Biochemist: The site on our target, the MPN domain of UPF0758 protein Sde_3678 from Saccharophagus degradans, mixes acids and bases with exposed hydrophobic side chains. How does an antibody Fv cover the greasy parts without stranding a charge?

Target: SLTSTTAVKQFVSAQLRHRQSEVFALILLNTQNQLIKFVELFNGTIDSASVYPREVVKTALSHNAAAVILAHNHPSGIAEPSEPDKAITKRLQQALQLVDIRTLDHLVVGDTEAVSFAERGWI

Starting Fv: VH: EVQLVESGGGLIQPGGSLRLSCAASGLFFEFQAMSWVRQAPGKGLEWVSVIFGDGNTKYADSVKGRFTISRDNSKNTLYLQMNSLRAEDTAVYYCARITWIEASWGQGTLVTVSS VL: DIQMTQSPSSLSASVGDRVTITCQASQDIYDYLNWYQQKPGKAPKLLIYDASTLQTGVPSRFSGSGSGTDFTFTISSLQPEDIATYYCQQSYSYLLTFGQGTRLEIK

Predicted starting complex, target first:
């Protein structure tokens, strides 16, 4: 079970920190906080034009997710979220909310650390 | 919508202690950051403290060292331990979940600090 | 800390009037601003988030605009049930800060 920000950060970092391009992924969860699936959805330069809410919603619904955690890496190694990262997160939150899927966090993975939107009070 | 219910308010003398509780309903409580916000009679809203899902805490300078926020995820309950109470701590205390797009508030519990 | 300066502190208007309340942040908060309505004895109720997005179930006479440091809240046609105190609140930082409030009364 992924029951803490620390556990989620460790899991996501193991999946993404070594990737040489930006990868946008979903952690799909059921109502008991159990991992349904880790899905890499978009690869390459990640911005609001390349992350499609329709695809995120379709993926979450197709796996019957009750909640998602969003994740992506910064190949630069700097985990601080950009303004585009914040903007797409709000769009995805709103889209998922319409279909009753909760966004629990968004993690940005750098070389040595991950930044949690939830720990910033944003989610 | 998450439902929040505070309890534990009352009348206390300066220097005393009081513990507030907030019962939360809904799923995924353990991921949710939870805050205390207070409002002195006839005054505006003042943030007091936040606890994040991982247990990390932050406090307003006015209460740092005197108040302790905590949570029990197994009971979906948020707490505020208030020590060394002062007259200026008199307020209605709300528990709240406030994020970019979400704001849920309890009905509040009154704490009165008076001789 | 991000200070929020709200104006006016009180306001009296007639039913049907257009009401405008302003809020100024001490630094750029982009569009991370909420507006609340609080009636006596009740908890604050979220009306607008993200500076201009109406919360579900909020009447369309309420609106918000602005970005950066200057924000405006408008009631297009005041109704008797809108008597309340209104607060702006920045959501850019977890150190939540609120405007001092605007008390709205009907003439």
């Amino acid at each position: 079970s992924l029951t803490s920000t620390t556990a989620v950060k460790q899991f996501v970092s193991a999946q993404l920190r070594h990737r040489q391009s930006e990868v946008f992924a979903l952690i799909l969860l059921n109502t008991q906080n159990q991992l349904i699936k880790f899905v890499e959805l978009f690869n390459g330069t990640i911005d609001s034009a390349s992350v499609y809410p329709r695809e995120v919603v379709k993926t979450a619904l197709s796996h019957n997710a009750a909640a998602v955690i969003l994740a992506h890496n910064h190949p630069s190694g700097i985990a601080e979220p950009s303004e585009p990262d914040k903007a797409i997160t709000k769009r995805l939150q709103q889209a998922l909310q319409l279909v009753d899927i909760r966004t629990l966090d968004h993690l940005v993975v750098g070389d040595t650390e991950a930044v949690s939107f939830a720990e910033r009070g944003w989610i | 919508e998450v439902q929040l219910v505070e309890s534990g308010g009352g009348l206390i003398q300066p220097g005393g202690s009081l513990r507030l509780s907030c019962a939360a309903s809904g799923l995924f409580f353990e991921f949710q950051a939870m805050s205390w916000v207070r409002q002195a009679p006839g005054k505006g809203l003042e943030w007091v403290s936040v606890i994040f899902g991982d247990g990390n805490t932050k406090y307003a300078d006015s209460v740092k060292g005197r108040f302790t926020i905590s949570r029990d995820n197994s009971k979906n309950t948020l707490y505020l331990q208030m020590n060394s109470l002062r007259a200026e701590d008199t307020a209605v205390y709300y528990c709240a979940r406030i994020t970019w797009i979400e704001a849920s508030w309890g009905q509040g519990t009154l704490v009165t600090v008076s001789s | 800390d991000i200070q929020m300066t709200q104006s006016p502190s009180s306001l009296s208007a007639s039913v049907g009037d257009r009401v405008t309340i302003t809020c100024q942040a001490s630094q750029d908060i982009y569009d991370y601003l909420n507006w609340y309505q609080q009636k006596p004895g009740k908890a604050p109720k979220l009306l607008i988030y993200d500076a201009s997005t109406l919360q579900t179930g909020v009447p369309s006479r309420f609106s918000g605009s602005g970005s950066g440091t200057d924000f405006t809240f408008t009631i297009s046609s005041l109704q008797p049930e809108d008597i309340a105190t209104y607060y702006c609140q920045q959501s850019y930082s977890y150190l939540l800060t609120f405007g001092q409030g605007t008390r709205l009364e009907i003439k």

Structural biologist: Every structure here is a model, and each gain, loss or tie is calculated rather than measured. Numbering is sequential along each chain. Antibody residues carry VH or VL; the others belong to the target. Each mutant is compared with the current lead, initially the starting Fv.

Biochemist: What comes of VH Arg97→Lys in CDR-H3 with VL Tyr92→Phe in CDR-L3?

Structural biologist: That mutant is a poorer predicted binder. VH Lys97 no longer crowds the like-charged Arg102 and just grazes Ile123, but VL Phe92 loses the tyrosine's backbone hydrogen bond to Trp122. The pose also shifts, so blame is hard to assign.

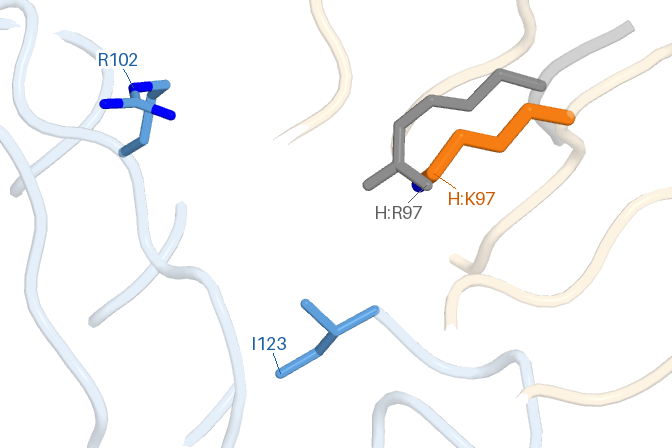
VH Arg97→Lys near Arg102 and Ile123, with the old side chain gray, the new one orange and target residues blue. Throughout, dashed lines are the polar contacts of just the one model drawn; the description keeps to bonds found in a majority of the models.

Biochemist: And VH Gln32→Asp in CDR-H1 with VH Arg97→Val?

Structural biologist: Predicted affinity is much lower. VH Asp32 turns a faint contact with Arg102 into a salt bridge, while VH Val97 removes the repulsion and makes no lasting contact. That looks attractive, and the contacts don't explain the drop.

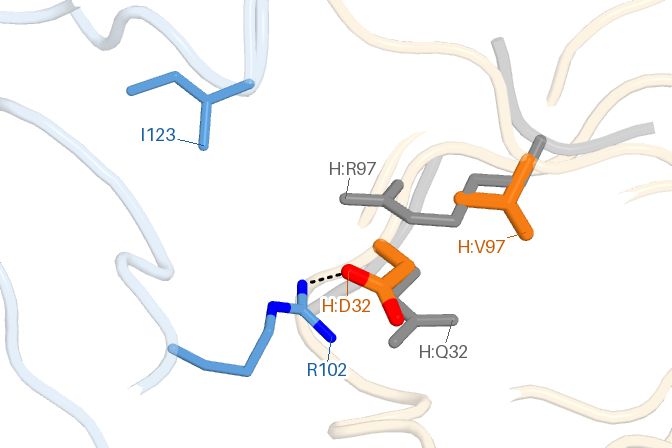
VH Gln32→Asp and VH Arg97→Val beside Arg102 and Ile123.

Biochemist: How about VH Phe52→Asp in CDR-H2 with VH Glu102→Asp in CDR-H3?

Structural biologist: The pair scores far below the current lead. An acid replaces the ring lying against Glu119, bringing like charges together. The shorter VH Asp102 also loses the salt bridge to Arg102. Either could be costly.

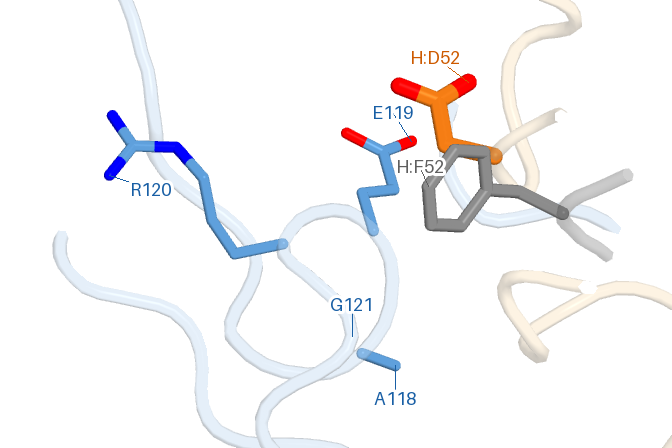
VH Phe52→Asp beside the target stretch from Ala118 to Gly121.

Biochemist: What about VH Arg97→Tyr with VL Tyr30→Ser in CDR-L1?

Structural biologist: They score about level with the current lead, which stays. VH Tyr97 replaces repulsion from Arg102 with a hydrogen bond, while VL Ser30 gives up the ring's contact with Glu83. A gain and a loss may cancel.

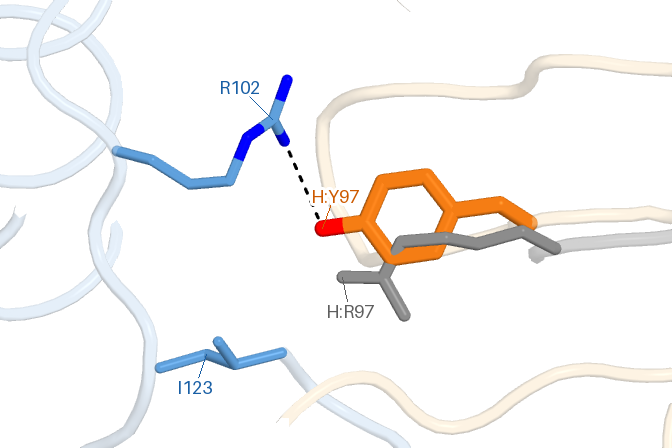
VH Arg97→Tyr with Arg102 and Ile123.

Biochemist: And VH Phe52→His alone?

Structural biologist: It is disfavored by the calculation. Histidine keeps the Glu119 contact, hydrogen-bonds to its backbone and reaches Arg120, but CDR-H1 loses contact with Thr31 and Ala66. The new polar bond may not repay the loss of a larger, greasier ring.

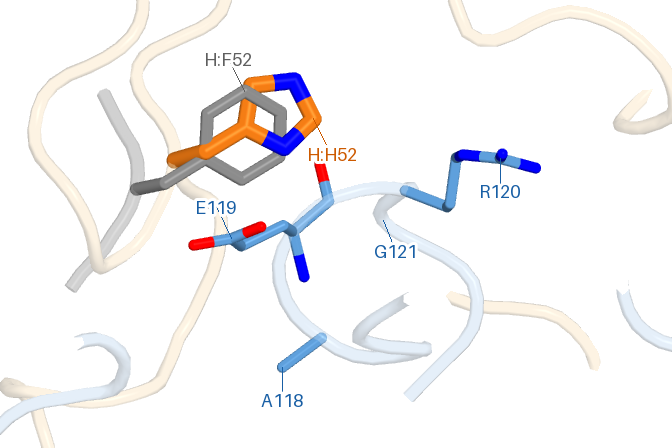
VH Phe52→His near Glu119 and Arg120.

Biochemist: What do VH Leu27→Asn and VH Gln32→Trp do in CDR-H1?

Structural biologist: Predicted affinity is essentially unchanged, and neither is kept. VH Asn27 only brushes Thr31, where leucine rested, and VH Trp32 loses the glutamine's marginal contact with Arg102. Those contacts seem to contribute little.

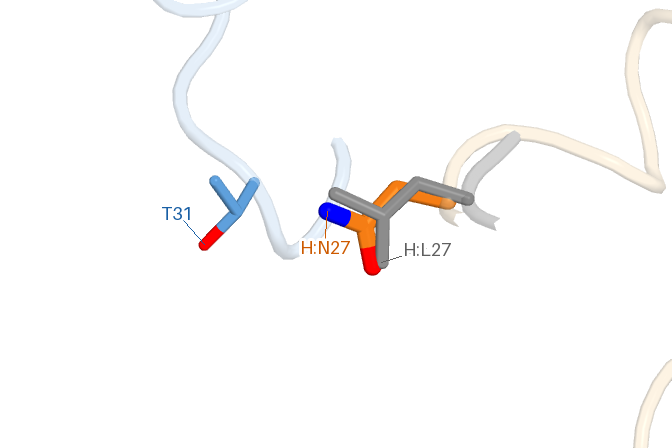
VH Leu27→Asn next to Thr31.

Biochemist: How does VH Trp100→Met in CDR-H3 fare?

Structural biologist: It is inferior by the score. Methionine keeps the backbone-to-backbone hydrogen bond with Trp122 and the contacts with Lys90 and Phe117, trading Lys86 for Thr89. A flexible chain probably fills this space less well than a broad, rigid indole.

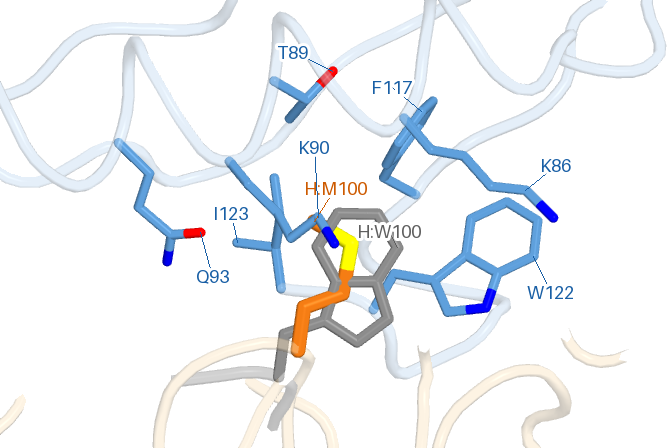
VH Trp100→Met among Lys86, Thr89, Lys90, Phe117 and Trp122.

Biochemist: And VH Glu102→Gln?

Structural biologist: This mutant is a much poorer predicted binder. Glutamine has similar length but no charge, and the salt bridge to Arg102 disappears, along with some CDR-H1 contacts. Taken with the aspartate mutant, that suggests both charge and reach matter.

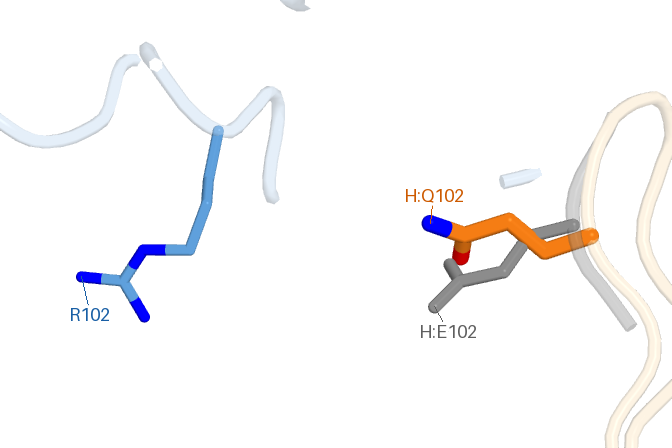
VH Glu102→Gln with the target's Arg102.

Biochemist: What of VH Phe52→Leu with VL Asp50→Leu in CDR-L2?

Structural biologist: Together they score below the current lead. VH Leu52 still meets Glu119, without an aromatic face. VL Leu50 stays against Lys90 but cannot form the aspartate's salt bridge. This mutant can't separate their effects.

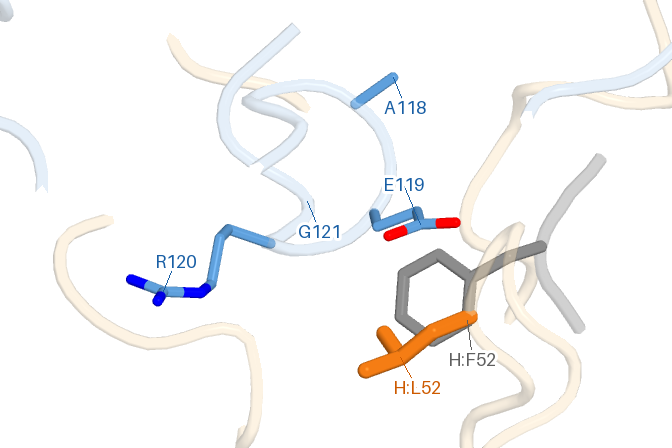
VH Phe52→Leu near Glu119 and Arg120.

Biochemist: And VH Ile101→Gln in CDR-H3?

Structural biologist: Predicted affinity is lower. Isoleucine nestles against Gln93, whereas glutamine merely skims Lys90, Gln93 and Gln94. VL also loses its Glu83 contact and Trp122 hydrogen bond. This helix, though polar, seems to prefer a compact nonpolar neighbor.

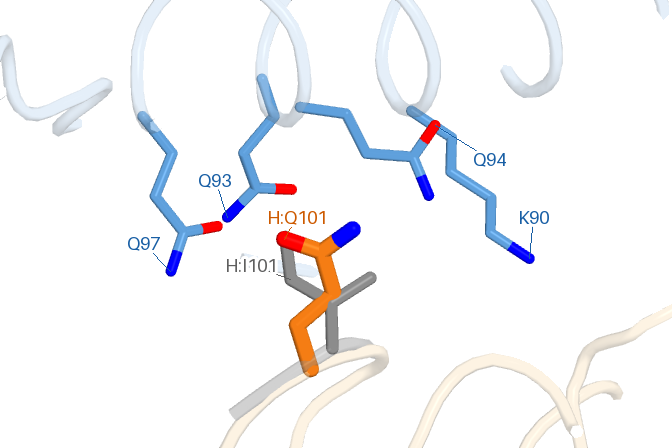
VH Ile101→Gln alongside Lys90, Gln93, Gln94 and Gln97.

Biochemist: How about VH Phe28→Tyr in CDR-H1 with VL Tyr92→Phe?

Structural biologist: The calculation disfavors them. VH Tyr28 keeps Thr31, Asn33, Arg102 and Leu104 but loses Asn30, Ala66 and Ala67, perhaps because its hydroxyl fits poorly by the alanines. VL Phe92 again lacks the Trp122 hydrogen bond, so either swap may be responsible.

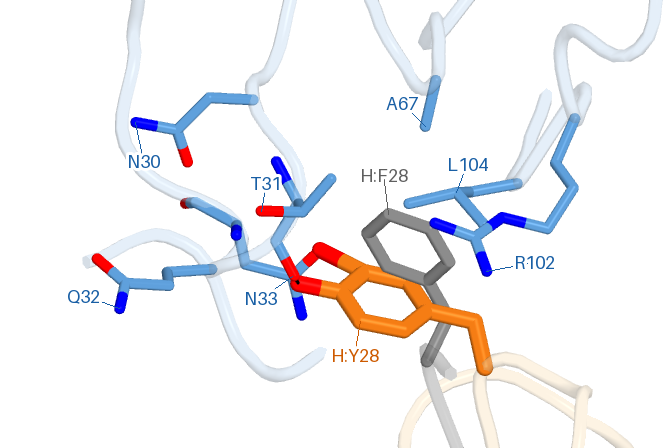
VH Phe28→Tyr among Asn30, Thr31, Asn33, Ala67, Arg102 and Leu104.

Biochemist: What about VH Leu27→Arg with VL Ser93→Asn in CDR-L3?

Structural biologist: This mutant is a better predicted binder and becomes the current lead. VH Arg27 lies against Thr31 as leucine did. VL Asn93 lightly touches Arg120 and Trp122, where serine had no lasting contact, but VL Asp31 loses its salt bridge to Lys90. These contacts don't clearly explain the gain.

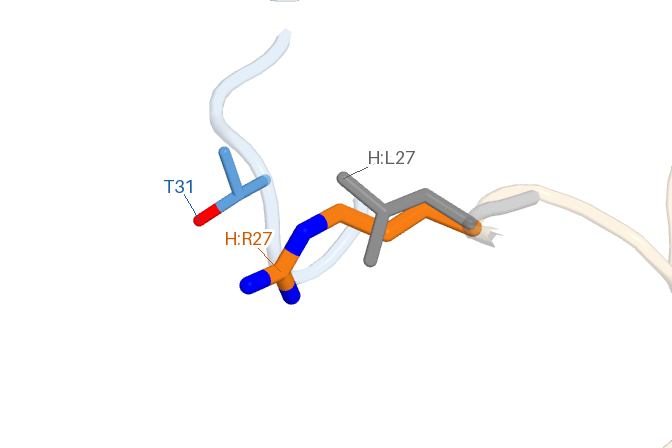
VH Leu27→Arg beside Thr31.

Biochemist: And VH Phe28→Met?

Structural biologist: It is far inferior by the score. Phenylalanine sits among Thr31, Asn33, Ala66, Ala67, Arg102 and Leu104, but with methionine the complex cannot be placed reliably. I infer that the ring anchors this loop, though I can't say what methionine touches.

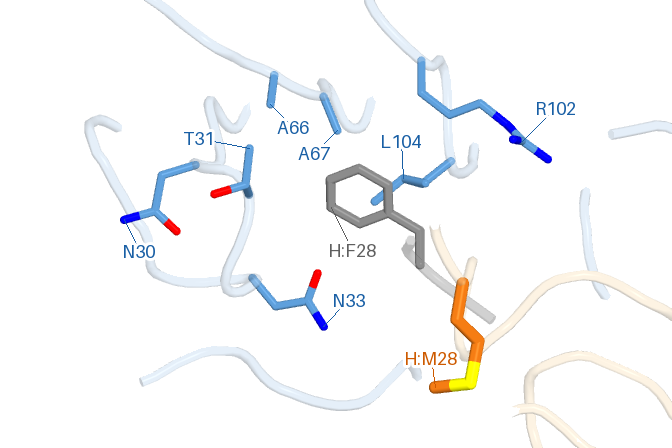
VH Phe28→Met, laid onto the earlier design's pose, near Asn33, Ala67, Arg102 and Leu104.

Biochemist: How does VH Phe52→Leu do with VL Ser91→Asp in CDR-L3?

Structural biologist: Predicted affinity is far lower. VH Leu52 again stays against Glu119. VL Asp91 loses the serine's slight contact with Trp122, and VH Thr99 loses that tryptophan too. An acid near this hydrophobic patch may add to any cost of removing the ring.

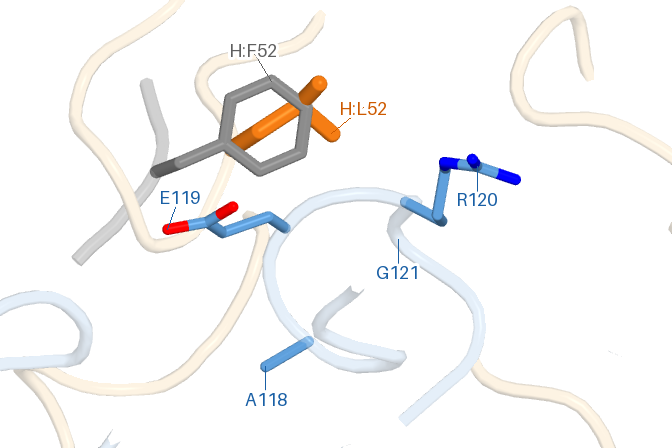
VH Phe52→Leu facing Ala118, Glu119, Arg120 and Gly121.

Biochemist: And VH Thr99→Val in CDR-H3 with VL Asp50→Leu?

Structural biologist: The calculation favors this pair, and both enter the current lead. Valine keeps threonine's shape and its contacts with Trp122 and Ile123, but a methyl replaces the hydroxyl, which should suit those hydrophobic partners. VL Leu50 stays against Lys90 without a salt bridge, while VL Asp31 regains one. Hydrogen bonds from VL Tyr32 to Glu83 and VL Tyr49 to Gln94 disappear. Neither swap can claim the gain alone.

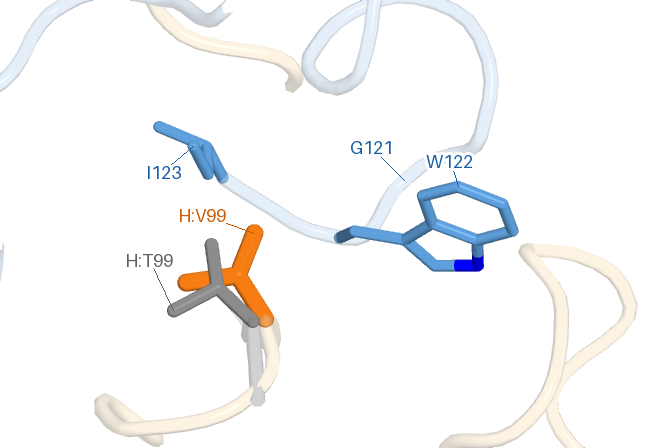
VH Thr99→Val by Gly121, Trp122 and Ile123.

Biochemist: What about VL Tyr32→Asp in CDR-L1?

Structural biologist: It scores above the current lead and is carried forward. Tyrosine only leans on Lys90, whereas aspartate forms a salt bridge with it. As this is the sole swap, the added charge pairing is the likely reason.

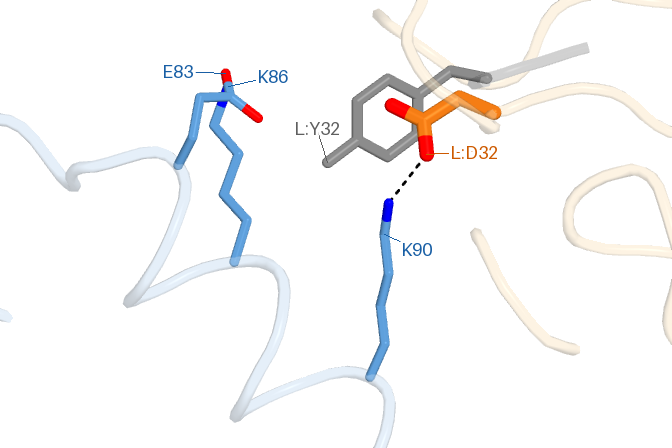
VL Tyr32→Asp near Glu83, Lys86 and Lys90.

Biochemist: And VH Arg27→Ile with VL Tyr94→Ser in CDR-L3?

Structural biologist: That mutant is inferior by the score. VH Ile27 leaves Thr31, and nearby VH Glu30 loses its hydrogen bond to Asn33. VL Tyr94 skims Glu119, Arg120 and Gly121, but serine reaches only Arg120. Small losses in both places may add up.

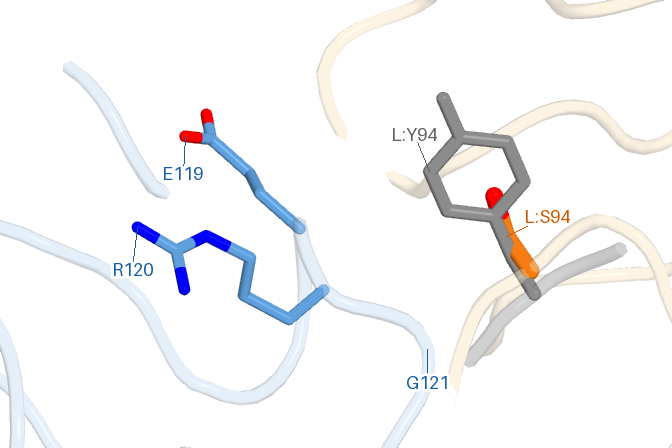
VL Tyr94→Ser near Glu119, Arg120 and Gly121.

Biochemist: Which design comes out best overall?

Structural biologist: The one carrying VH Leu27→Arg, VH Thr99→Val, VL Tyr32→Asp, VL Asp50→Leu and VL Ser93→Asn. It is a far better predicted binder than the start, with a confidently modelled interface.

Final Fv: VH: EVQLVESGGGLIQPGGSLRLSCAASGRFFEFQAMSWVRQAPGKGLEWVSVIFGDGNTKYADSVKGRFTISRDNSKNTLYLQMNSLRAEDTAVYYCARIVWIEASWGQGTLVTVSS VL: DIQMTQSPSSLSASVGDRVTITCQASQDIYDDLNWYQQKPGKAPKLLIYLASTLQTGVPSRFSGSGSGTDFTFTISSLQPEDIATYYCQQSYNYLLTFGQGTRLEIK

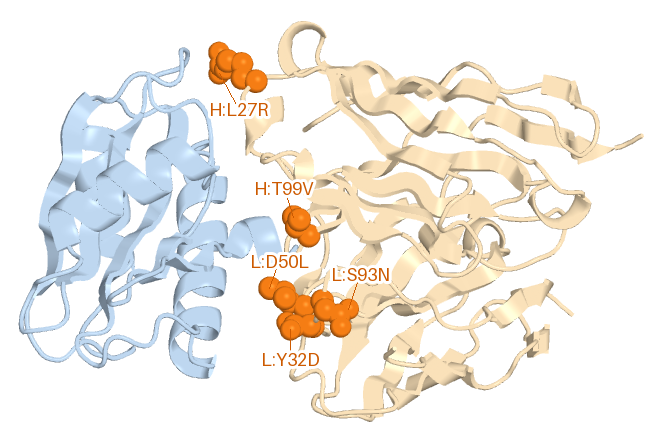
The whole final complex, with the target pale blue, the binder pale orange and side chains that differ from the start as orange spheres.

Biochemist: So what does this target want from a binder?

Structural biologist: The predictions favor aromatic anchors: VH Phe28 by Ala67 and Leu104, VH Trp100 between Lys90, Phe117 and Trp122, and VH Phe52 against Glu119. They favor compact nonpolar support from VH Ile101 on Gln93 and probably VH Val99 on Trp122 and Ile123. Lys90 suits acids at VL positions 31 and 32, and VL Tyr92 is worth keeping for its hydrogen bond to Trp122. They also favor retaining VH Glu102, although its salt bridge to Arg102 is not evident in the final model.

They argue against replacing the anchors with flexible or polar side chains, making VH Ile101 polar, or shortening or neutralizing VH Glu102. More tentatively, avoid acids at VH position 52 and VL position 91, and don't assume that every new salt bridge or hydrogen bond raises predicted affinity.